# Reading a nanobody interface on austinoid biosynthesis cluster protein S

The target is austinoid biosynthesis cluster protein S from Aspergillus, and the binder is a 112-residue nanobody. All structures and outcomes here are computed rather than measured, with each effect resting on how a prediction model scores the interface.

Target sequence: MSIRERLLATVSRYIAAYNEFDPSAMKTVRTVSCLTHGIAPTCKFTQSVEEHTKHMMLSRGVFRSVNASIVDDGTTVVDEGSRKVVVKVKLRCETIVGPYENEAMFIMAMDEEGTLVDGIFQFLDTACFRQFQGRLEEAHVSRD

Starting nanobody: EVQLVESGGGLVQAGGSLRLSCVASGITVRNSLLAWYRQPPGNERDWVATILSRNTLYADSVKGRFTVSRDNAKNTLYLQMNSLEPEDTATYYCWDYRNDIWGQGTLVTVSS

The predicted pose of the binder on its target:
């Protein structure tokens, strides 16, 4: 298997684990030192595997289902030398307040073997995210 | 300022029932996204049920056996647990989404 094919297979395993929406599955596709970064200016964060695991566990209380898919629109970049892949990901979620959709660029850095994700940077549509947060806030105060 | 206090845990035989309570202060239960989580001995914390307004969600493992509800006058969240199984043995926590605040938990032990 070529380095390119290996890197893309690792991305595919990461997306599949993401769609299982299970913290244990997500641990199996990342190195123990992996950092997950939100890099949109109004929604920045950095999470260790343990912090991301907690975040995902808490998200199960809000999200009934999560569906992430790679968007095949010519924007995928594979850099074999640095073992990085850039993919656009469409998110479709069912939540306690109804449907939520978003789209994000994922920049994924792989370990030396190219088989585990060692770092991930996410840039999502913050307007969509803020609108969703507003729907949660509206449900909190409605009928008051 | 926000405080959640669980109670109602104890030892119960398989097939039995318990009702857990979570009394809130500093928030209004009526308007809050609240959830029950549980941590089995030696295992990770796991989601059980969520309530927001009229909407509820349940983990597959408890659906049909557990019911989340609230009493707005007492500012209290409940978890009615029926048909209990040994696998339900855990410390049960209530959680407030907005403030990311947990109670101290109440232990449920289900004996075979």
């Amino acid at each position: 298997m070529s380095i390119r094919e290996r890197l893309l297979a690792t991305v595919s395993r990461y997306i599949a684990a993401y769609n299982e929406f299970d913290p244990s599955a997500m641990k199996t596709v990342r190195t123990v030192s992996c950092l997950t970064h939100g890099i949109a200016p109004t929604c920045k964060f950095t999470q260790s595997v343990e912090e991301h695991t907690k975040h995902m566990m808490l998200s199960r209380g809000v999200f009934r289902s999560v569906n992430a898919s790679i968007v095949d629109d010519g924007t995928t970049v594979v850099d074999e030398g640095s073992r990085k892949v850039v993919v656009k990901v469409k998110l479709r979620c069912e939540t306690i307040v109804g449907p939520y959709e978003n789209e994000a660029m994922f920049i994924m850095a792989m370990d030396e073997e190219g088989t585990l994700v060692d770092g991930i940077f996410q840039f999502l549509d913050t307007a969509c995210f803020r609108q969703f947060q507003g729907r949660l806030e509206e449900a909190h105060v409605s009928r008051d | 300022e926000v405080q959640l206090v669980e109670s109602g845990g104890g030892l119960v035989q398989a097939g039995g029932s318990l009702r857990l309570s979570c009394v809130a202060s500093g928030i209004t239960v009526r308007n809050s996204l609240l959830a029950w989580y549980r941590q089995p001995p030696g295992n990770e914390r796991d989601w059980v049920a969520t309530i927001l307004s009229r909407n509820t969600l349940y983990a597959d493992s408890v659906k049909g056996r557990f019911t989340v509800s609230r009493d707005n006058a007492k500012n209290t969240l409940y978890l009615q647990m029926n048909s209990l199984e040994p696998e339900d043995t855990a410390t049960y926590y209530c959680w407030d989404y907005r403030n990311d605040i947990w109670g101290q938990g109440t232990l449920v032990t289900v004996s075979s």

Numbering runs sequentially along each chain and follows no antibody scheme.

The nanobody's framework residues Y37, W47, W95 and W102, the third strictly the start of CDR3, lie against a target helix spanning M57 to V62. CDR2 gathers around the target's loop residue I96, while CDR1 and CDR3 meet its H140. Framework residues E44 and D46 form salt bridges with the target's K27 and R60.

## Round 1: N31Q and L33T

With the CDR1 swaps N31Q and L33T, the nanobody is predicted to bind far worse. Both original residues rest against the target's H140, and L33 also makes a backbone hydrogen bond to it. The variant cannot be placed reliably, so neither swap can be singled out.

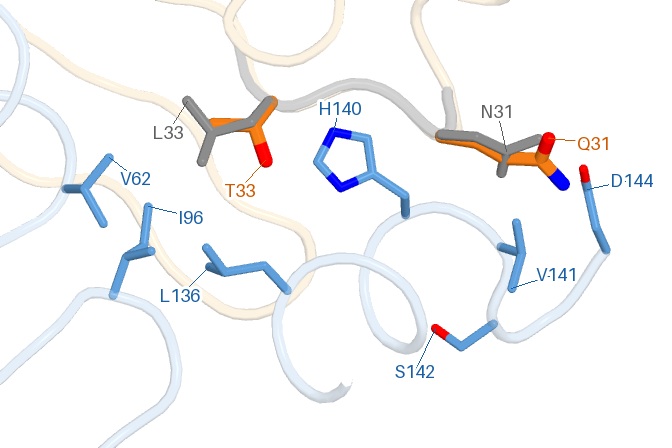
L33T and N31Q overlaid on the earlier pose near the target's V62, I96 and H140, with old side chains gray, new ones orange and target residues blue. Throughout, dashed lines are the polar contacts of just the one model drawn; the text follows the consensus of the predictions, so the two can differ.

## Round 2: S53R and Y97K

Pairing S53R in CDR2 with Y97K in CDR3 is superior by the score. Serine only grazes the target's A139, whereas the long, positive arginine lies along A139 and S142 and forms a salt bridge with D144. K97 keeps the tyrosine's contact with the target's V62 but gives up H140, to which the binder's N31 gains a backbone hydrogen bond. The credit cannot be divided, and both swaps carry forward.

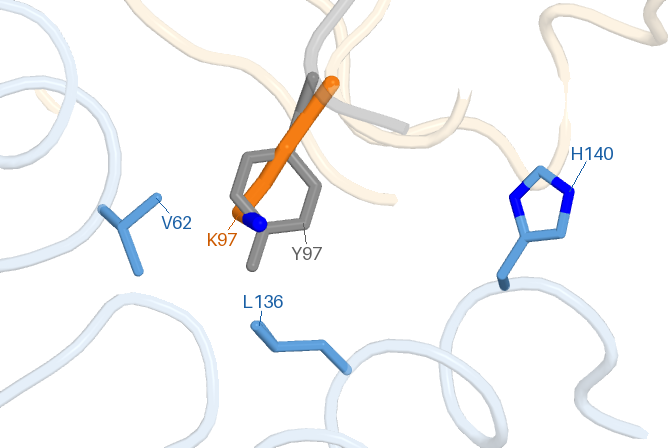
Y97K beside the target's V62, L136 and H140.

## Round 3: N31L

N31L in CDR1 is level by the score with the best design so far. Leucine still rests on the target's H140 but loses the backbone hydrogen bond, suggesting that this bond matters little. N31 stays.

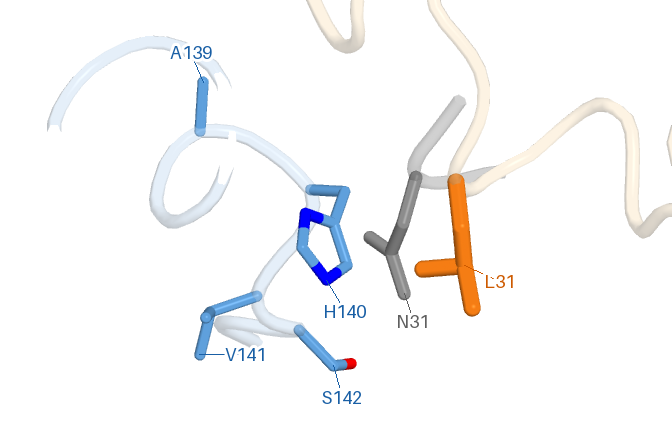
N31L beside the target's A139, H140, V141 and S142.

## Round 4: S32T and R98H

Combining S32T in CDR1 with R98H in CDR3 leaves predicted binding about the same. Position 32 loses its faint touch on the target's H140, and histidine replaces arginine's salt bridge to the target's E137 with a hydrogen bond. That charge pair appears dispensable, though neither swap is kept.

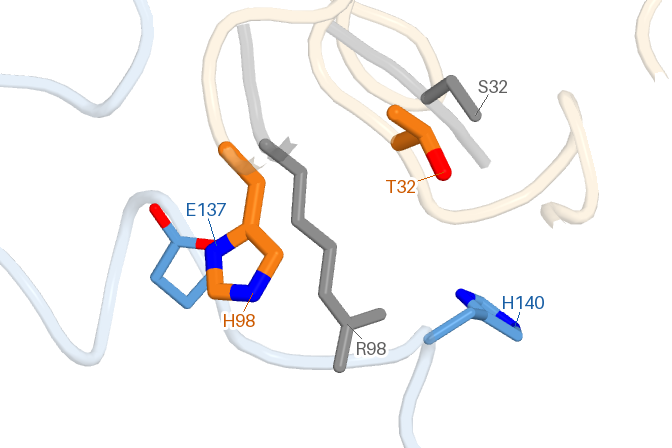
R98H and S32T with the target's E137 and H140.

## Round 5: L57F

The CDR2 swap L57F is predicted to bind worse. Like leucine, phenylalanine contacts the target's R64 and I96, but the binder's nearby T50 loses its packing against the target's G61 and I96. The rigid ring may disturb its neighbours' fit, and leucine remains.

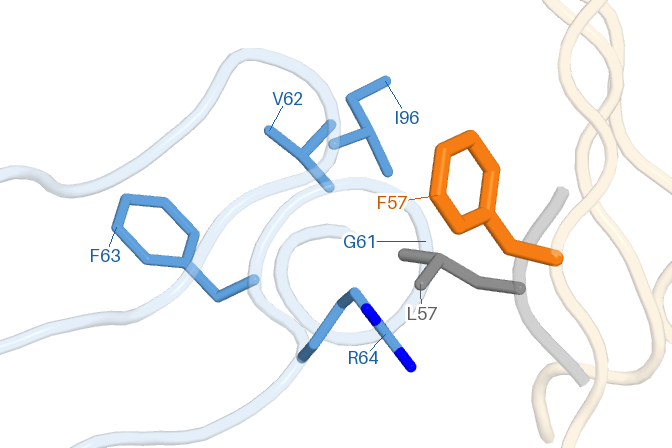
L57F among the target's G61, V62, F63, R64 and I96.

## Round 6: N31F

Predicted binding is essentially unchanged by N31F in CDR1. Phenylalanine keeps both the backbone hydrogen bond and the packing at the target's H140, and extends to V141 and S142. The extra surface brings no evident benefit, so it is not adopted.

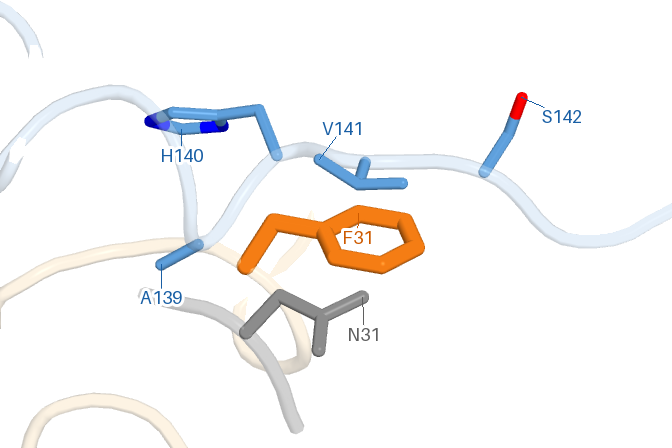
N31F alongside the target's H140, V141 and S142.

## Round 7: N55K

N55K, in CDR2, is far inferior by the score and is dropped. Asparagine sits against the target's I96 and hydrogen bonds to its backbone, while lysine merely brushes I96 and V97. A short, neutral amide probably meets that backbone in a way a long, charged chain cannot.

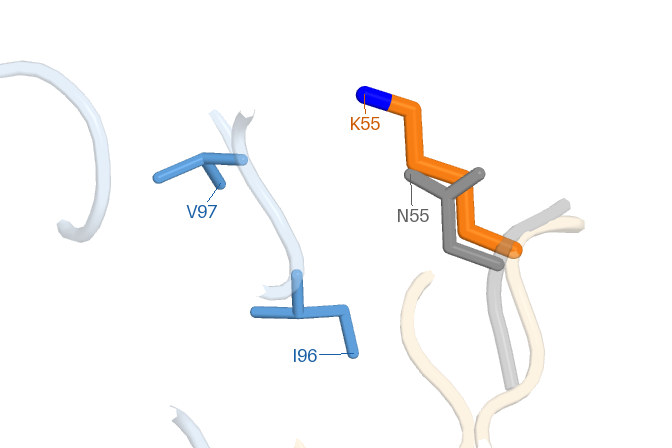
N55K next to the target's I96 and V97.

## Round 8: R54H

The score is about even after R54H in CDR2. Neither residue holds a steady contact with the target in this design, which would explain the indifference. R54 is retained.

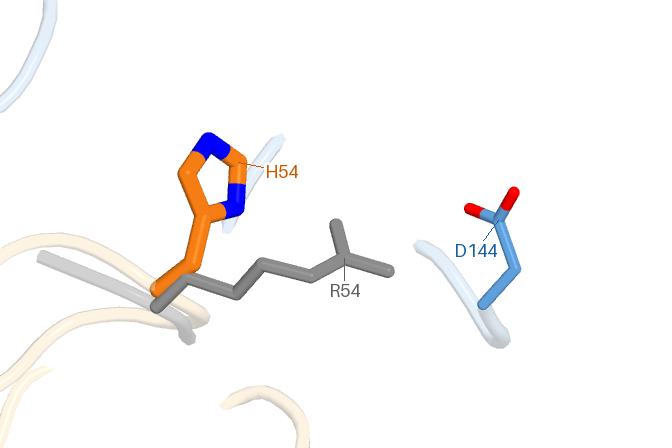
R54H with the target's D144.

## Round 9: R53F and R98Q

Together, R53F in CDR2 and R98Q in CDR3 are predicted to bind far worse. They remove the charges that pair with the target's D144 and E137, and no dependable pose emerges. Round 4 tolerates losing R98, which casts suspicion on position 53 without isolating it. Both arginines stay.

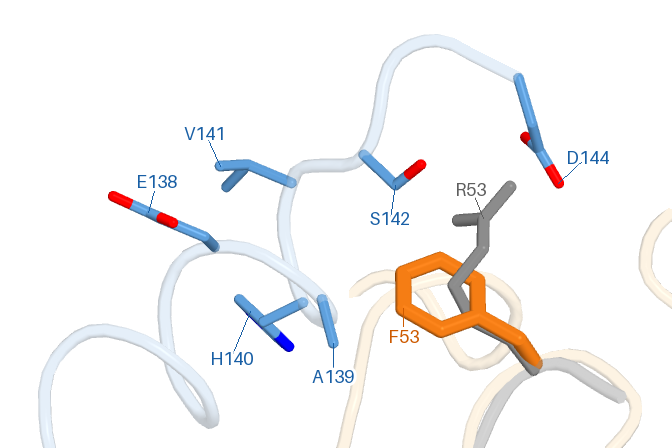
R53F overlaid on the earlier pose, near the target's A139, S142 and D144.

## Round 10: I51V and R53S

A variant with I51V and R53S, both in CDR2, is far inferior by the score and is set aside. I51 only skims the target's I96, while R53 supplies the salt bridge to its D144. The variant's placement is too uncertain to interpret. The starting design docks with serine at 53, so losing arginine may not be the whole story.

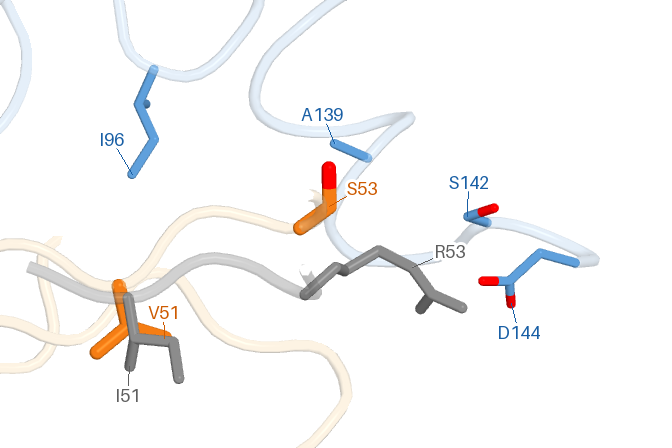
R53S and I51V overlaid on the earlier pose, with the target's I96, A139, S142 and D144.

## Round 11: T50S

T50S in CDR2 is predicted to bind better and joins the best design so far. Serine keeps the hydrogen bond to the backbone of the target's G61 but sheds threonine's packing against G61 and I96. The hydroxyl seems to be the useful part, and dropping the methyl may ease a tight fit. The gain comes despite the binder's K63 approaching the target's like-charged R64.

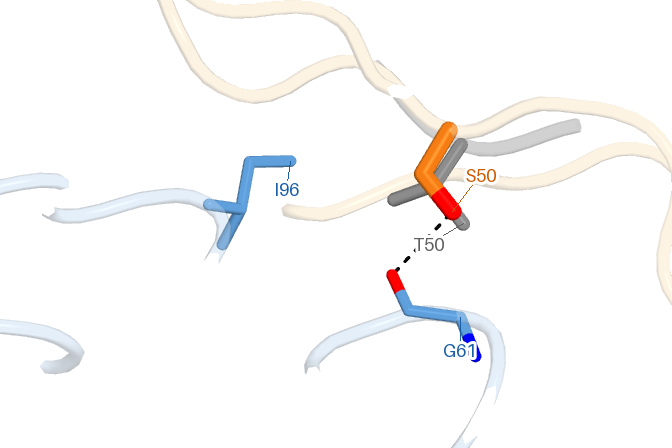
T50S beside the target's G61 and I96.

## Round 12: L57F

Tried with S50 in place, L57F is far inferior by the score. Leucine now contacts the target's V62, R64 and I96; phenylalanine keeps the last two but trades V62 for T95. A second loss suggests that the ring suits this hollow poorly, and it is again discarded.

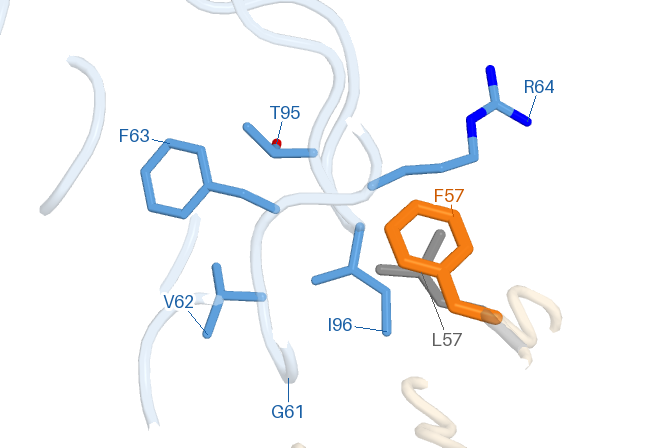
L57F among the target's V62, R64, T95 and I96.

## Round 13: L57Y and K97Y

Introducing L57Y in CDR2 and K97Y in CDR3 makes predicted binding far worse. Both outgoing residues contact the target's V62, and the variant has no trustworthy pose. The result fits the earlier trouble with a ring at 57, but reverting position 97 could also contribute. Neither swap survives.

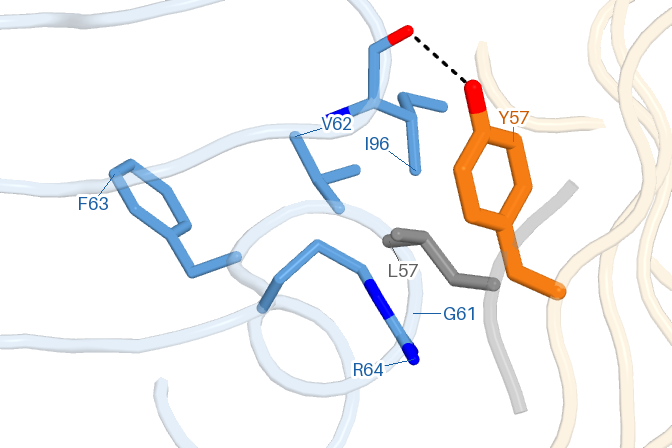
L57Y with the target's V62, F63, R64 and I96.

## Round 14: R53Y

On its own, R53Y in CDR2 is inferior by the score. Arginine here lies against the target's A139, without the earlier salt bridge, while tyrosine finds no lasting contact. Arginine stays, its flexible reach perhaps mattering as much as its charge.

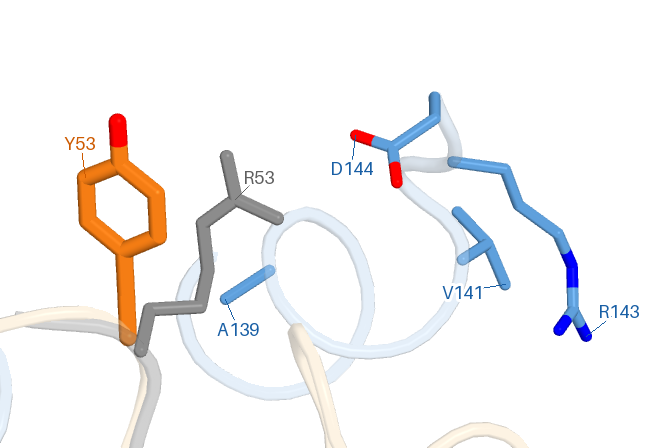
R53Y near the target's A139, V141, R143 and D144.

## Round 15: L33V

The nanobody is predicted to bind worse with L33V in CDR1. Leucine lightly touches the target's G61, V62, I96, L136 and H140, whereas the shorter valine reaches only V62 and L136. Those light contacts probably add up to useful filling, and L33 is kept.

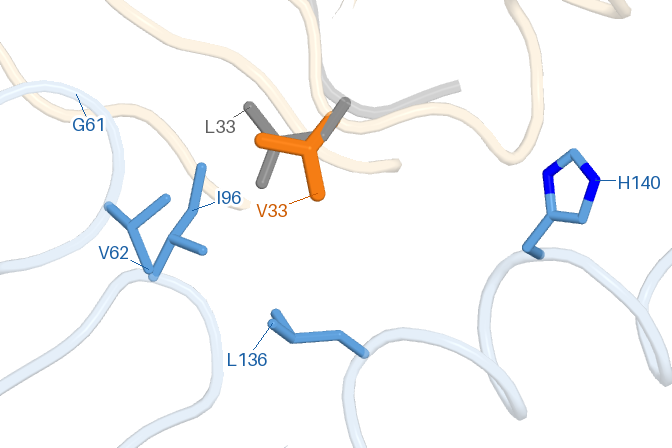
L33V amid the target's G61, V62, I96, L136 and H140.

## Round 16: S32I and L52R

S32I in CDR1 with L52R in CDR2 proves far inferior by the score, and both are dropped. Position 32 stays marginal, shifting from the target's H140 to A139. Position 52 keeps the target's I96 but exchanges A139 for V97. Placing a charge among these nonpolar residues is a plausible cost, although the swaps are not separated.

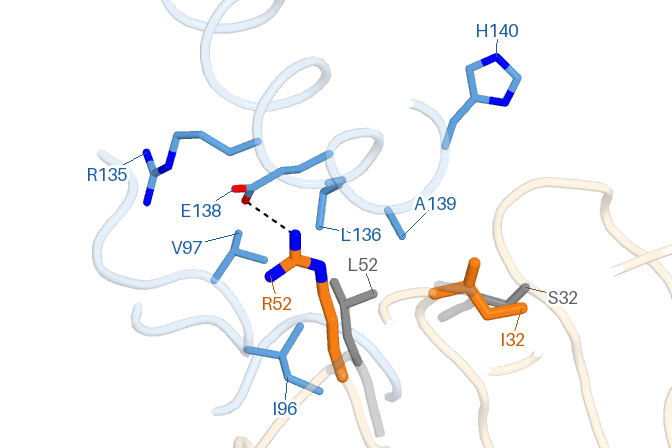
L52R and S32I with the target's I96, V97, A139 and H140.

## Round 17: S50A and N55E

The CDR2 pair S50A and N55E is predicted to bind far worse and is not retained. Alanine touches the target's G61 but lacks a hydroxyl to bond with its backbone. Glutamate leaves the target's I96 for a salt bridge with R64. The pose shifts, and the binder's D46 loses its bridge to the target's R60. The new charge pair apparently cannot offset these losses.

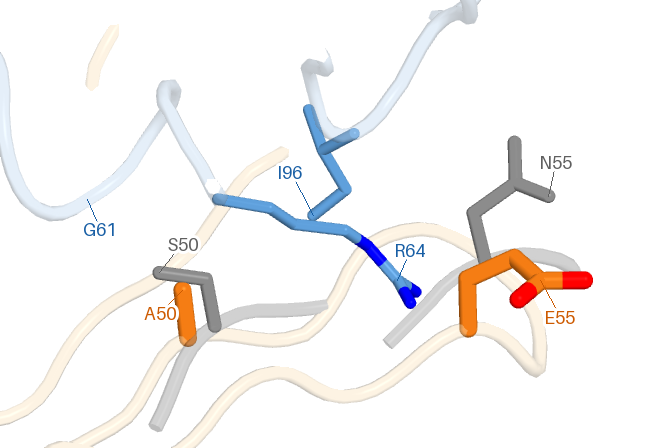
N55E and S50A with the target's G61, R64 and I96.

## Round 18: L57M

L57M in CDR2 is superior by the score and is kept. Methionine preserves leucine's contacts with the target's V62, R64 and I96 and adds F63. Its unbranched, flexible chain likely follows a surface that rigid rings fit poorly.

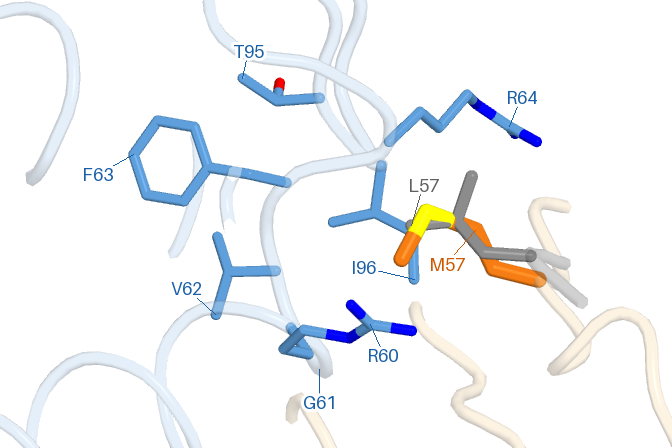
L57M against the target's V62, F63, R64 and I96.

## What this target wants from a binder

The best design overall carries T50S, S53R, L57M and Y97K. It has a confidently modelled interface and is predicted to bind far better than the start.

Final nanobody: EVQLVESGGGLVQAGGSLRLSCVASGITVRNSLLAWYRQPPGNERDWVASILRRNTMYADSVKGRFTVSRDNAKNTLYLQMNSLEPEDTATYYCWDKRNDIWGQGTLVTVSS

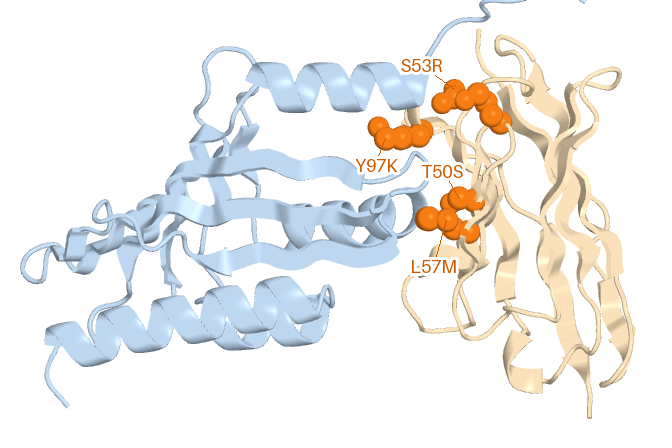
The whole final complex, with the target pale blue, the binder pale orange and side chains that differ from the start as orange spheres.

The models consistently set the binder's aromatic Y37, W47, W95 and W102 against the target's M57 to V62 helix, though no swap tests them. Beside that platform, the predictions favor short polar side chains that bond to target backbone: serine at binder position 50 for G61, and asparagine at 55 for I96. They favor nonpolar, ring-free residues around those bonds, with methionine at 57, leucine at 33 and, less certainly, leucine at 52.

Arginine is preferred at 53, although its partners vary, ending as the target's R135 backbone and E138. Lysine at 97 rests on the target's V62, but its benefit is never isolated. Positions 31 and 54 look tolerant, as do 32 and 98 for the modest pair of swaps in round 4.

The predictions argue against rings at 53 or 57, a shorter side chain at 33, and charge at 55 or probably 52. Above all, they favor preserving the hydrogen bonds to target backbone over trading them for a salt bridge.